# Substitutions in a minibinder against a transposase

The target was a transposase from Hyphomicrobiales, possibly a single domain of it.

Target sequence: MNPFPMGTGVKVWLSTGHTDMRCGFPSLALRVQEVLKHDPLGGHLFCFRGRRGDLVKLIWHDGQGACLFTKKLERGRFIWPNVEGGAVAITPAQLSYLLDYAF

Starting binder sequence: PPPTIIEVKALPNENPQLPGYRLAEVRVTKGGETVTQKMYYTRDANENQIIHVIFSGNEEIKSIEVDDDDLYDALRKANDELDAQ

Here is the predicted structure of the unmutated complex.
């Protein structure tokens, strides 16, 4: 069961590199704005992976406040697109697969 | 350097949008400074993953400066203790 929005019109942006961020919406939101050139408050999902590949963080704004989701694997690493650049858009189904499938 | 202390206190979860999640108040003491943040967390069905979610209505989410491994270990321990009750 995913706590983040998956409705029509919600876009998912996946950061394609590693993100070495401390926990917190402000640091990740700044990266969305400055690096990815998107609006972190626009109701879309922004997804990041840590350096070791075993930690994922998602941020969004639900109209009421800032939200942060994290998931850490006890074994394995998330399978992440190996594309240079800033961000790639993915579908909600692709996001669900990414969060549930690790090697 | 003095050790980082992570304390987890279970709270009742009254959020209907997060059924199956547990609510914890996490208090981190590092270098004499204490930061407290409420976190919703759960363990997935295979018990190999800890998921946590931080919500802060119109308030800024506080930055907890702690190693993610240490935080997840503390949440896992708290979760296991509740399951054992």
């Amino acid at each position: 069961m995913n706590p983040f929005p998956m409705g029509t019109g919600v876009k998912v942006w996946l950061s394609t590199g590693h993100t070495d961020m401390r926990c917190g919406f402000p640091s990740l939101a700044l990266r969305v704005q400055e690096v990815l050139k998107h609006d972190p408050l626009g109701g879309h999902l922004f997804c990041f992976r840590g350096r070791r590949g075993d930690l994922v963080k998602l941020i969004w704004h639900d109209g009421q406040g800032a939200c942060l989701f994290t998931k850490k694997l006890e074994r394995g690493r998330f399978i992440w697109p190996n594309v240079e650049g800033g961000a790639v858009a993915i579908t909600p189904a692709q996001l669900s697969y990414l969060l549930d499938y690790a090697f | 350097p003095p050790p980082t202390i992570i304390e987890v206190k279970a709270l009742p979860n009254e959020n209907p949008q997060l059924p199956g999640y547990r609510l914890a108040e996490v208090r981190v003491t590092k270098g004499g400074e204490t930061v407290t943040q409420k976190m919703y967390y759960t363990r997935d069905a295979n018990e190999n993953q800890i998921i946590h979610v931080i919500f802060s209505g119109n308030e800024e989410i506080k930055s907890i400066e702690v190693d993610d491994d240490d935080l997840y270990d503390a949440l896992r321990k708290a979760n296991d203790e509740l399951d054992a009750q």

All structures and outcomes were computed rather than measured, with each effect drawn from a comparison of predicted interfaces.

## Round 1: Ile61 to Val

When binder Ile61 was changed to Val, predicted affinity held. This loop isoleucine had packed against target Phe25, Ala66 and Cys67, whereas the shorter valine made no consistent contact, suggesting that this packing contributed little. The starting design remained the parent sequence, the best so far and the basis for the next substitution.

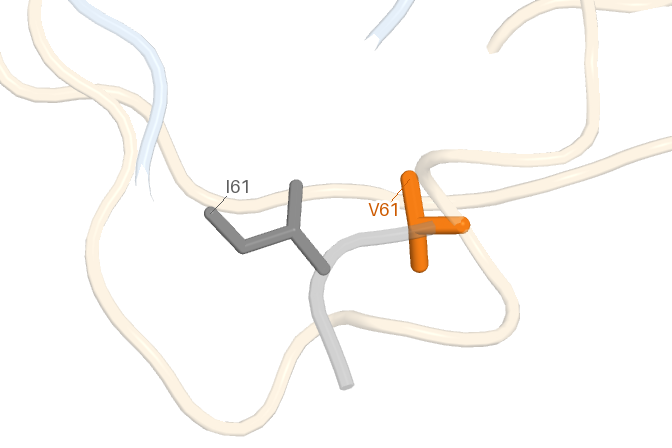
Ile61 (gray) to Val (orange), with the old binder overlaid on the new pose and no target residue (blue elsewhere) near enough to draw. Only one of the repeated predictions is pictured each time, with dashes for its possible hydrogen bonds; the discussion ignores those that don't recur across predictions.

## Round 2: Gln49 to Glu

Next to the parent sequence, the Gln49 to Glu variant was predicted to bind about equally well. This residue in the binder's fourth strand traded a hydrogen bond to target Lys71 for a salt bridge and lost its packing against target Leu73. The changes may have offset each other, and Gln49 was retained.

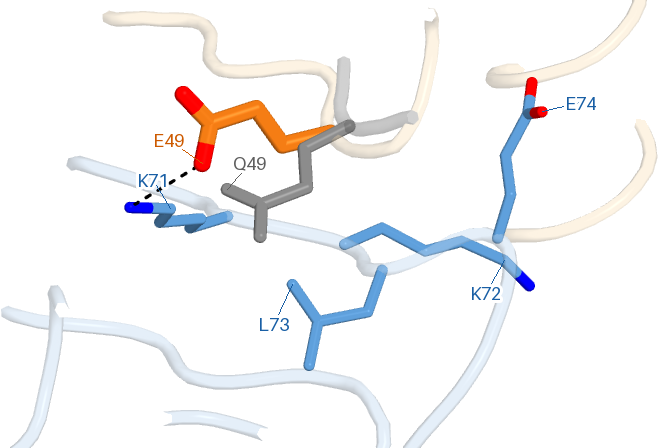
Gln49 to Glu, with target Lys71, Lys72, Leu73 and Glu74.

## Round 3: His52 to Ile

The predicted effect of His52 to Ile on affinity was strongly detrimental. In the fourth strand, histidine had engaged target Thr70 through backbone pairing, a further hydrogen bond and packing. The variant could not be placed reliably and was dropped. Isoleucine's branched side chain cannot hydrogen bond, which may have contributed.

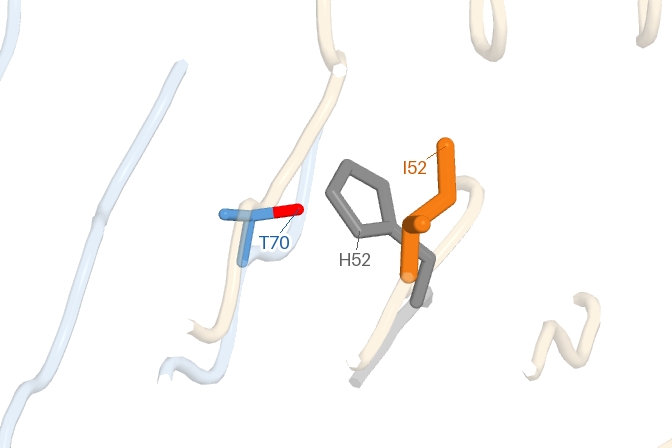
His52 to Ile, overlaid on the earlier pose beside target Thr70.

## Round 4: Pro19 to Phe

Pro19 to Phe yielded a binder predicted to be equivalent to the parent sequence. The loop proline had rested against target Met1, while phenylalanine found no stable partner. That contact appeared dispensable, and the substitution was not kept.

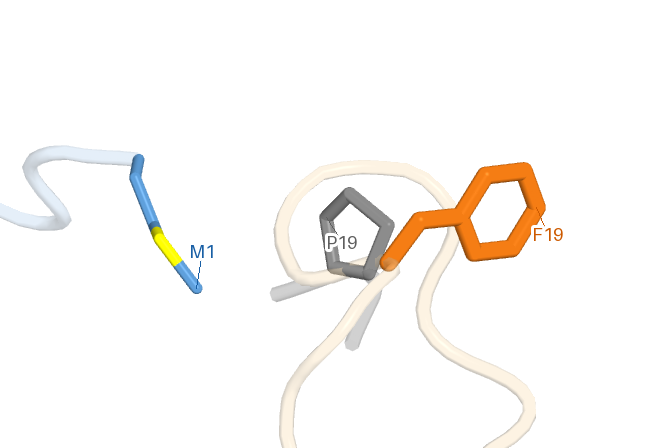
Pro19 to Phe, with target Met1.

## Round 5: Gly57 to Leu

As a result of Gly57 to Leu, predicted affinity fell sharply. The loop glycine had only grazed target Gln64, Gly65 and Ala66, and no dependable arrangement emerged for the variant. Leucine may have been too bulky, or unable to adopt a backbone shape open to glycine. Gly57 stayed.

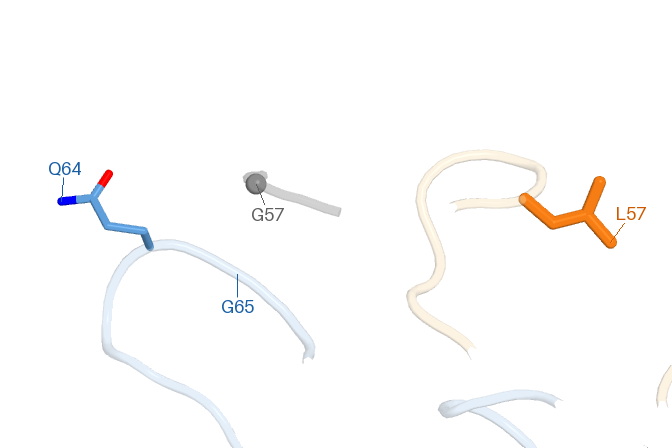
Gly57 to Leu, overlaid on the earlier pose beside target Gln64 and Gly65.

## Round 6: Val53 to Glu

Compared with the parent sequence, the Val53 to Glu variant was predicted to bind far better. Valine, in the fourth strand, had packed against target Pro3 and Phe69. With glutamate the binder shifted, and position 53 instead packed against target Leu68 and paired with its backbone, a role previously held by binder Ile54.

The strand pairing had thus slipped by one residue. Binder Asp44 gained a salt bridge to target Lys71, and binder Glu47 and Asn48 gained packing, while binder Gln49 let go of that lysine. Glu53 formed no salt bridge itself, so the benefit plausibly came from the realignment. This variant became the parent sequence.

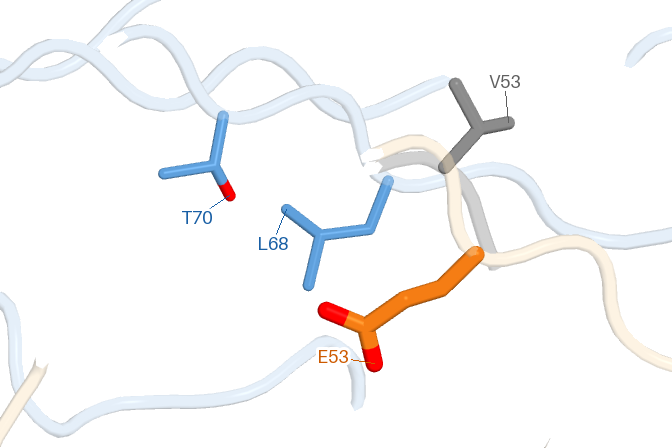
Val53 to Glu, with the old binder overlaid on the new pose beside target Leu68 and Thr70.

## Round 7: Phe55 to Ser

No effect on affinity was predicted for Phe55 to Ser. This fourth-strand position lost its packing against target Phe25 and Ala66, but kept its backbone pairing with Ala66 and added another hydrogen bond to that backbone. Binder Ile61 also settled against target Ala66 and Cys67, perhaps compensating for the missing ring. Phe55 was retained.

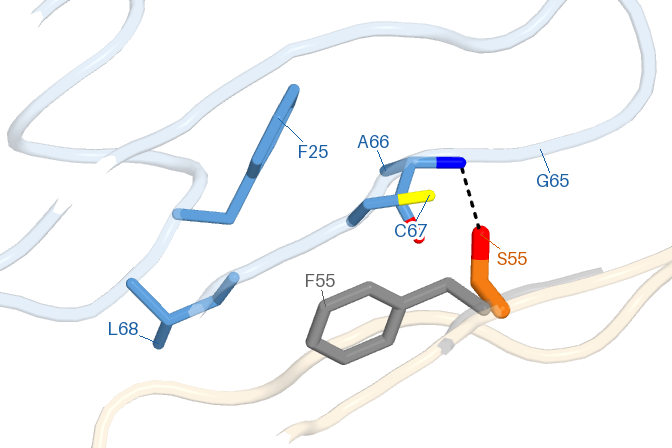
Phe55 to Ser, with target Phe25 and Gly65 through Leu68.

## Round 8: Gln49 to Met

Changing Gln49 to Met gave a binder expected to match the parent sequence. In the realigned strand, both residues made only a backbone hydrogen bond with target Lys72, which probably explains why the side chain mattered little. Methionine was not adopted.

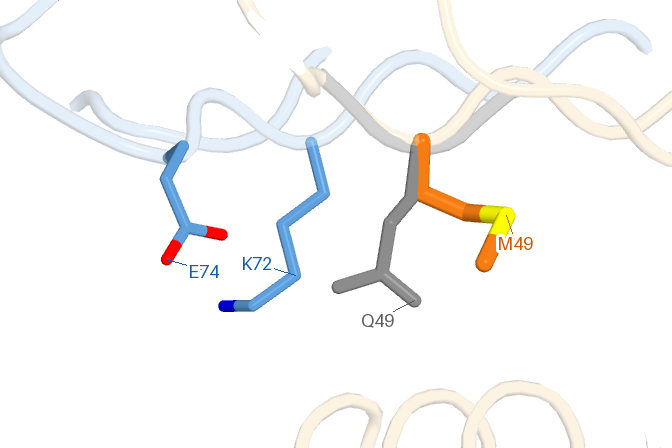
Gln49 to Met, with target Lys72 and Glu74.

## Round 9: Ile50 to Thr

After Ile50 to Thr, computed affinity held steady. The strand isoleucine had touched target Phe69 and Lys71, while the smaller threonine reached only Phe69. Binder Asp44 also lost its salt bridge to that lysine, suggesting that these lysine contacts were not essential. The parent sequence was unchanged.

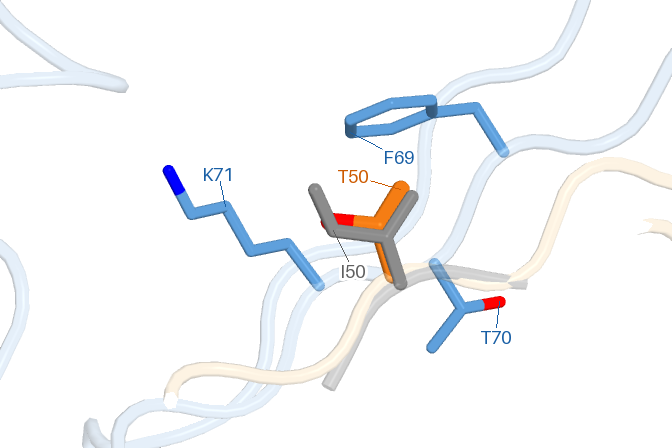
Ile50 to Thr, with target Phe69, Thr70 and Lys71.

## Round 10: Ser63 to Asp

The Ser63 to Asp variant was modelled as binding about as well as the parent sequence. The loop serine had scarcely reached the target, whereas aspartate packed against target Pro26 and hydrogen bonded to target Ser27 and the Gly24 backbone. The cost of stripping water from a carboxylate may have cancelled these gains. Ser63 stayed.

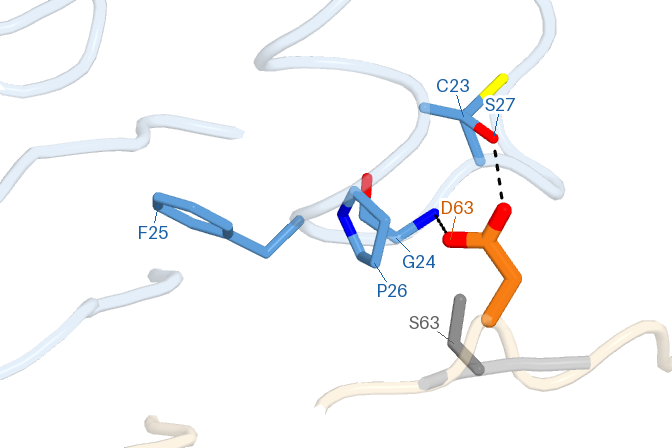
Ser63 to Asp, with target Cys23 through Ser27.

## Round 11: Asn48 to Trp

The computed effect of Asn48 to Trp on affinity was detrimental. Early in the fourth strand, asparagine had packed against target Lys71 and Leu73 and hydrogen bonded to the target Glu74 backbone. Tryptophan contacted target Lys72 and Glu74 as the binder moved, and binder Glu47 replaced Asp44 as the charged partner of target Lys71. The large ring may have forced a less favorable alignment, and it was not kept.

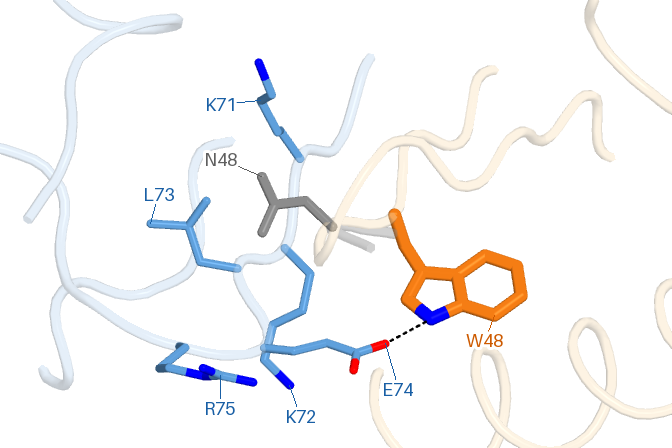
Asn48 to Trp, with target Lys71 through Arg75.

## Round 12: Glu53 to Pro

Glu53 to Pro yielded a binder predicted to be far looser. Glutamate had packed against target Leu68 and paired with its backbone, but the variant had no trustworthy placement. Proline lacks a backbone amide hydrogen and fits poorly within strands, so it probably disrupted the pairing. Glu53 remained.

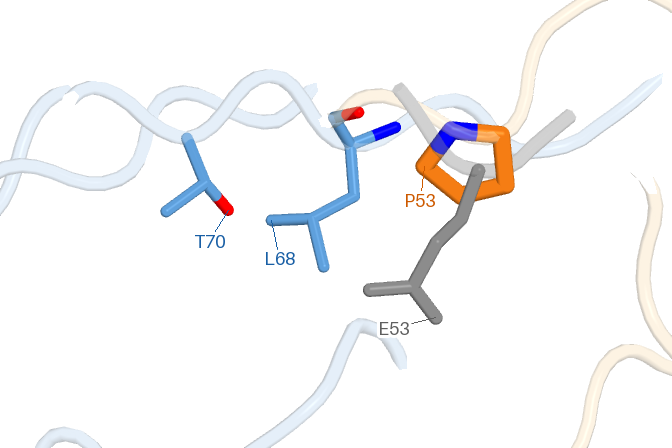
Glu53 to Pro, with target Leu68 and Thr70.

## Round 13: Asp68 to Gln

As a result of Asp68 to Gln, predicted affinity increased. In the binder's helix, aspartate had packed against target Leu55 and formed a salt bridge with target Lys57. Glutamine gave up the bridge but kept the packing, and also reached target Met21, resting against it and hydrogen bonding to its backbone. A longer, neutral side chain seemed better suited to this partly nonpolar patch, and the substitution was carried forward.

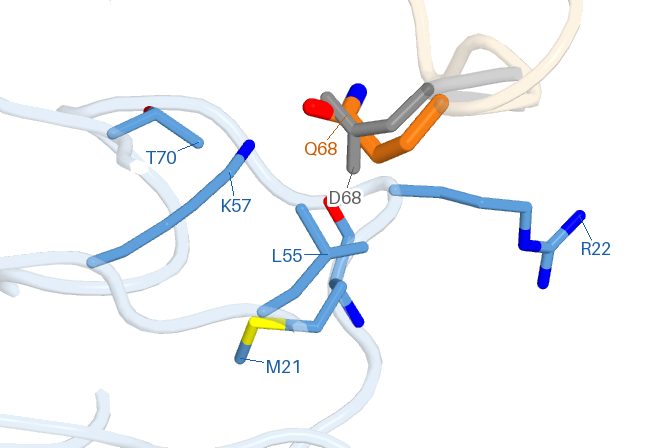
Asp68 to Gln, with target Met21, Arg22, Leu55, Lys57 and Thr70.

## Round 14: Glu65 to Ile

Next to the new parent sequence, the Glu65 to Ile variant was expected to bind similarly. The loop glutamate had formed a salt bridge with target Arg22 while lying near the negative target Asp20. Isoleucine kept only the packing against the arginine, so losing both attraction and repulsion may have balanced out. Glu65 was retained.

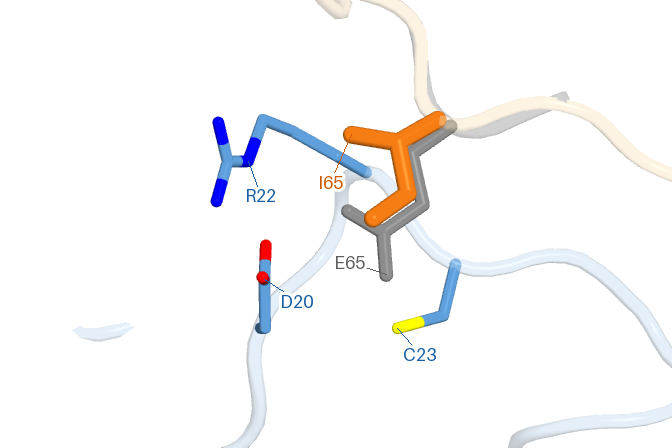
Glu65 to Ile, with target Asp20, Arg22 and Cys23.

## Round 15: Tyr72 to Phe

The predicted effect of Tyr72 to Phe on affinity was beneficial. Both rings packed from the binder's helix against target Thr70 and Lys72, but phenylalanine lacked tyrosine's hydrogen bond to the Thr70 backbone. Binder Gln68 gained packing against target Lys57, while binder Asp69 approached the like-charged target Asp54. Removing the hydroxyl may have let the helix sit better, though the contacts did not clearly explain the gain. Phe72 joined the parent sequence.

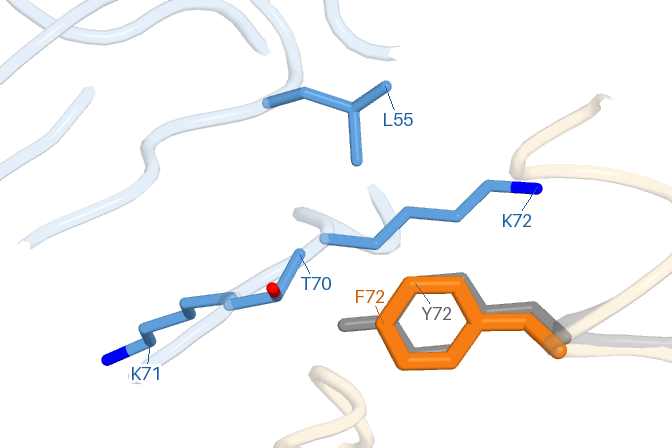
Tyr72 to Phe, with target Leu55, Thr70, Lys71 and Lys72.

## Round 16: Glu47 to Tyr

Glu47 to Tyr produced a binder with about the same predicted affinity as the parent sequence. Either strand residue packed against target Glu74, suggesting little preference between a charge and a ring here. Tyrosine was not adopted.

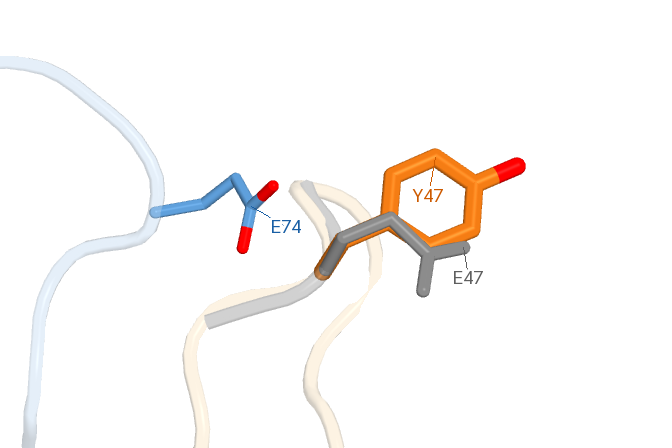
Glu47 to Tyr, with target Glu74.

## What the target wants from a binder

The best design combined Val53 to Glu, Asp68 to Gln and Tyr72 to Phe. It was predicted to bind far better than the start, with a confidently modelled interface.

Final binder sequence: PPPTIIEVKALPNENPQLPGYRLAEVRVTKGGETVTQKMYYTRDANENQIIHEIFSGNEEIKSIEVDQDDLFDALRKANDELDAQ

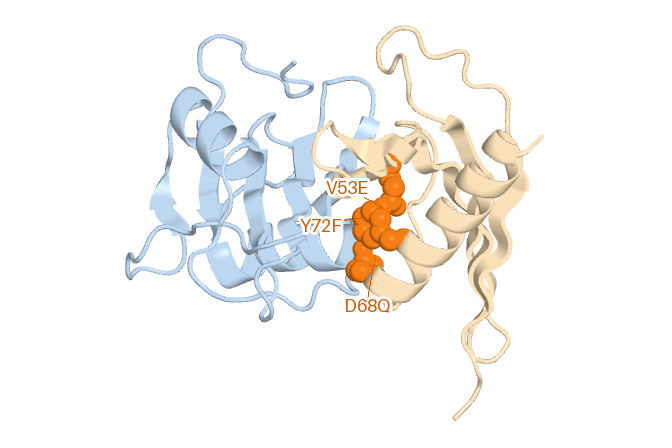
The final complex, with the target pale blue, the binder pale orange and the substituted side chains as orange spheres.

The predictions favored a binder strand whose positions 49, 51, 53 and 55 paired with the backbone of target Lys72, Thr70, Leu68 and Ala66, an alignment that came with glutamate at 53. In the binder's helix, they favored a long, neutral polar side chain at 68, reaching target Met21, Leu55 and Lys57, and a ring without a hydroxyl at 72, against target Thr70 and Lys72. Binder Asp69 formed salt bridges with target Arg52 and Lys72 but was never varied.

The predictions argued against proline at binder position 53, bulky replacements for Asn48 or Gly57 and, at least in the starting alignment, isoleucine for His52. The substitutions tried at binder positions 19, 47, 49, 50, 55, 61, 63 and 65 made little predicted difference, even when they added contacts.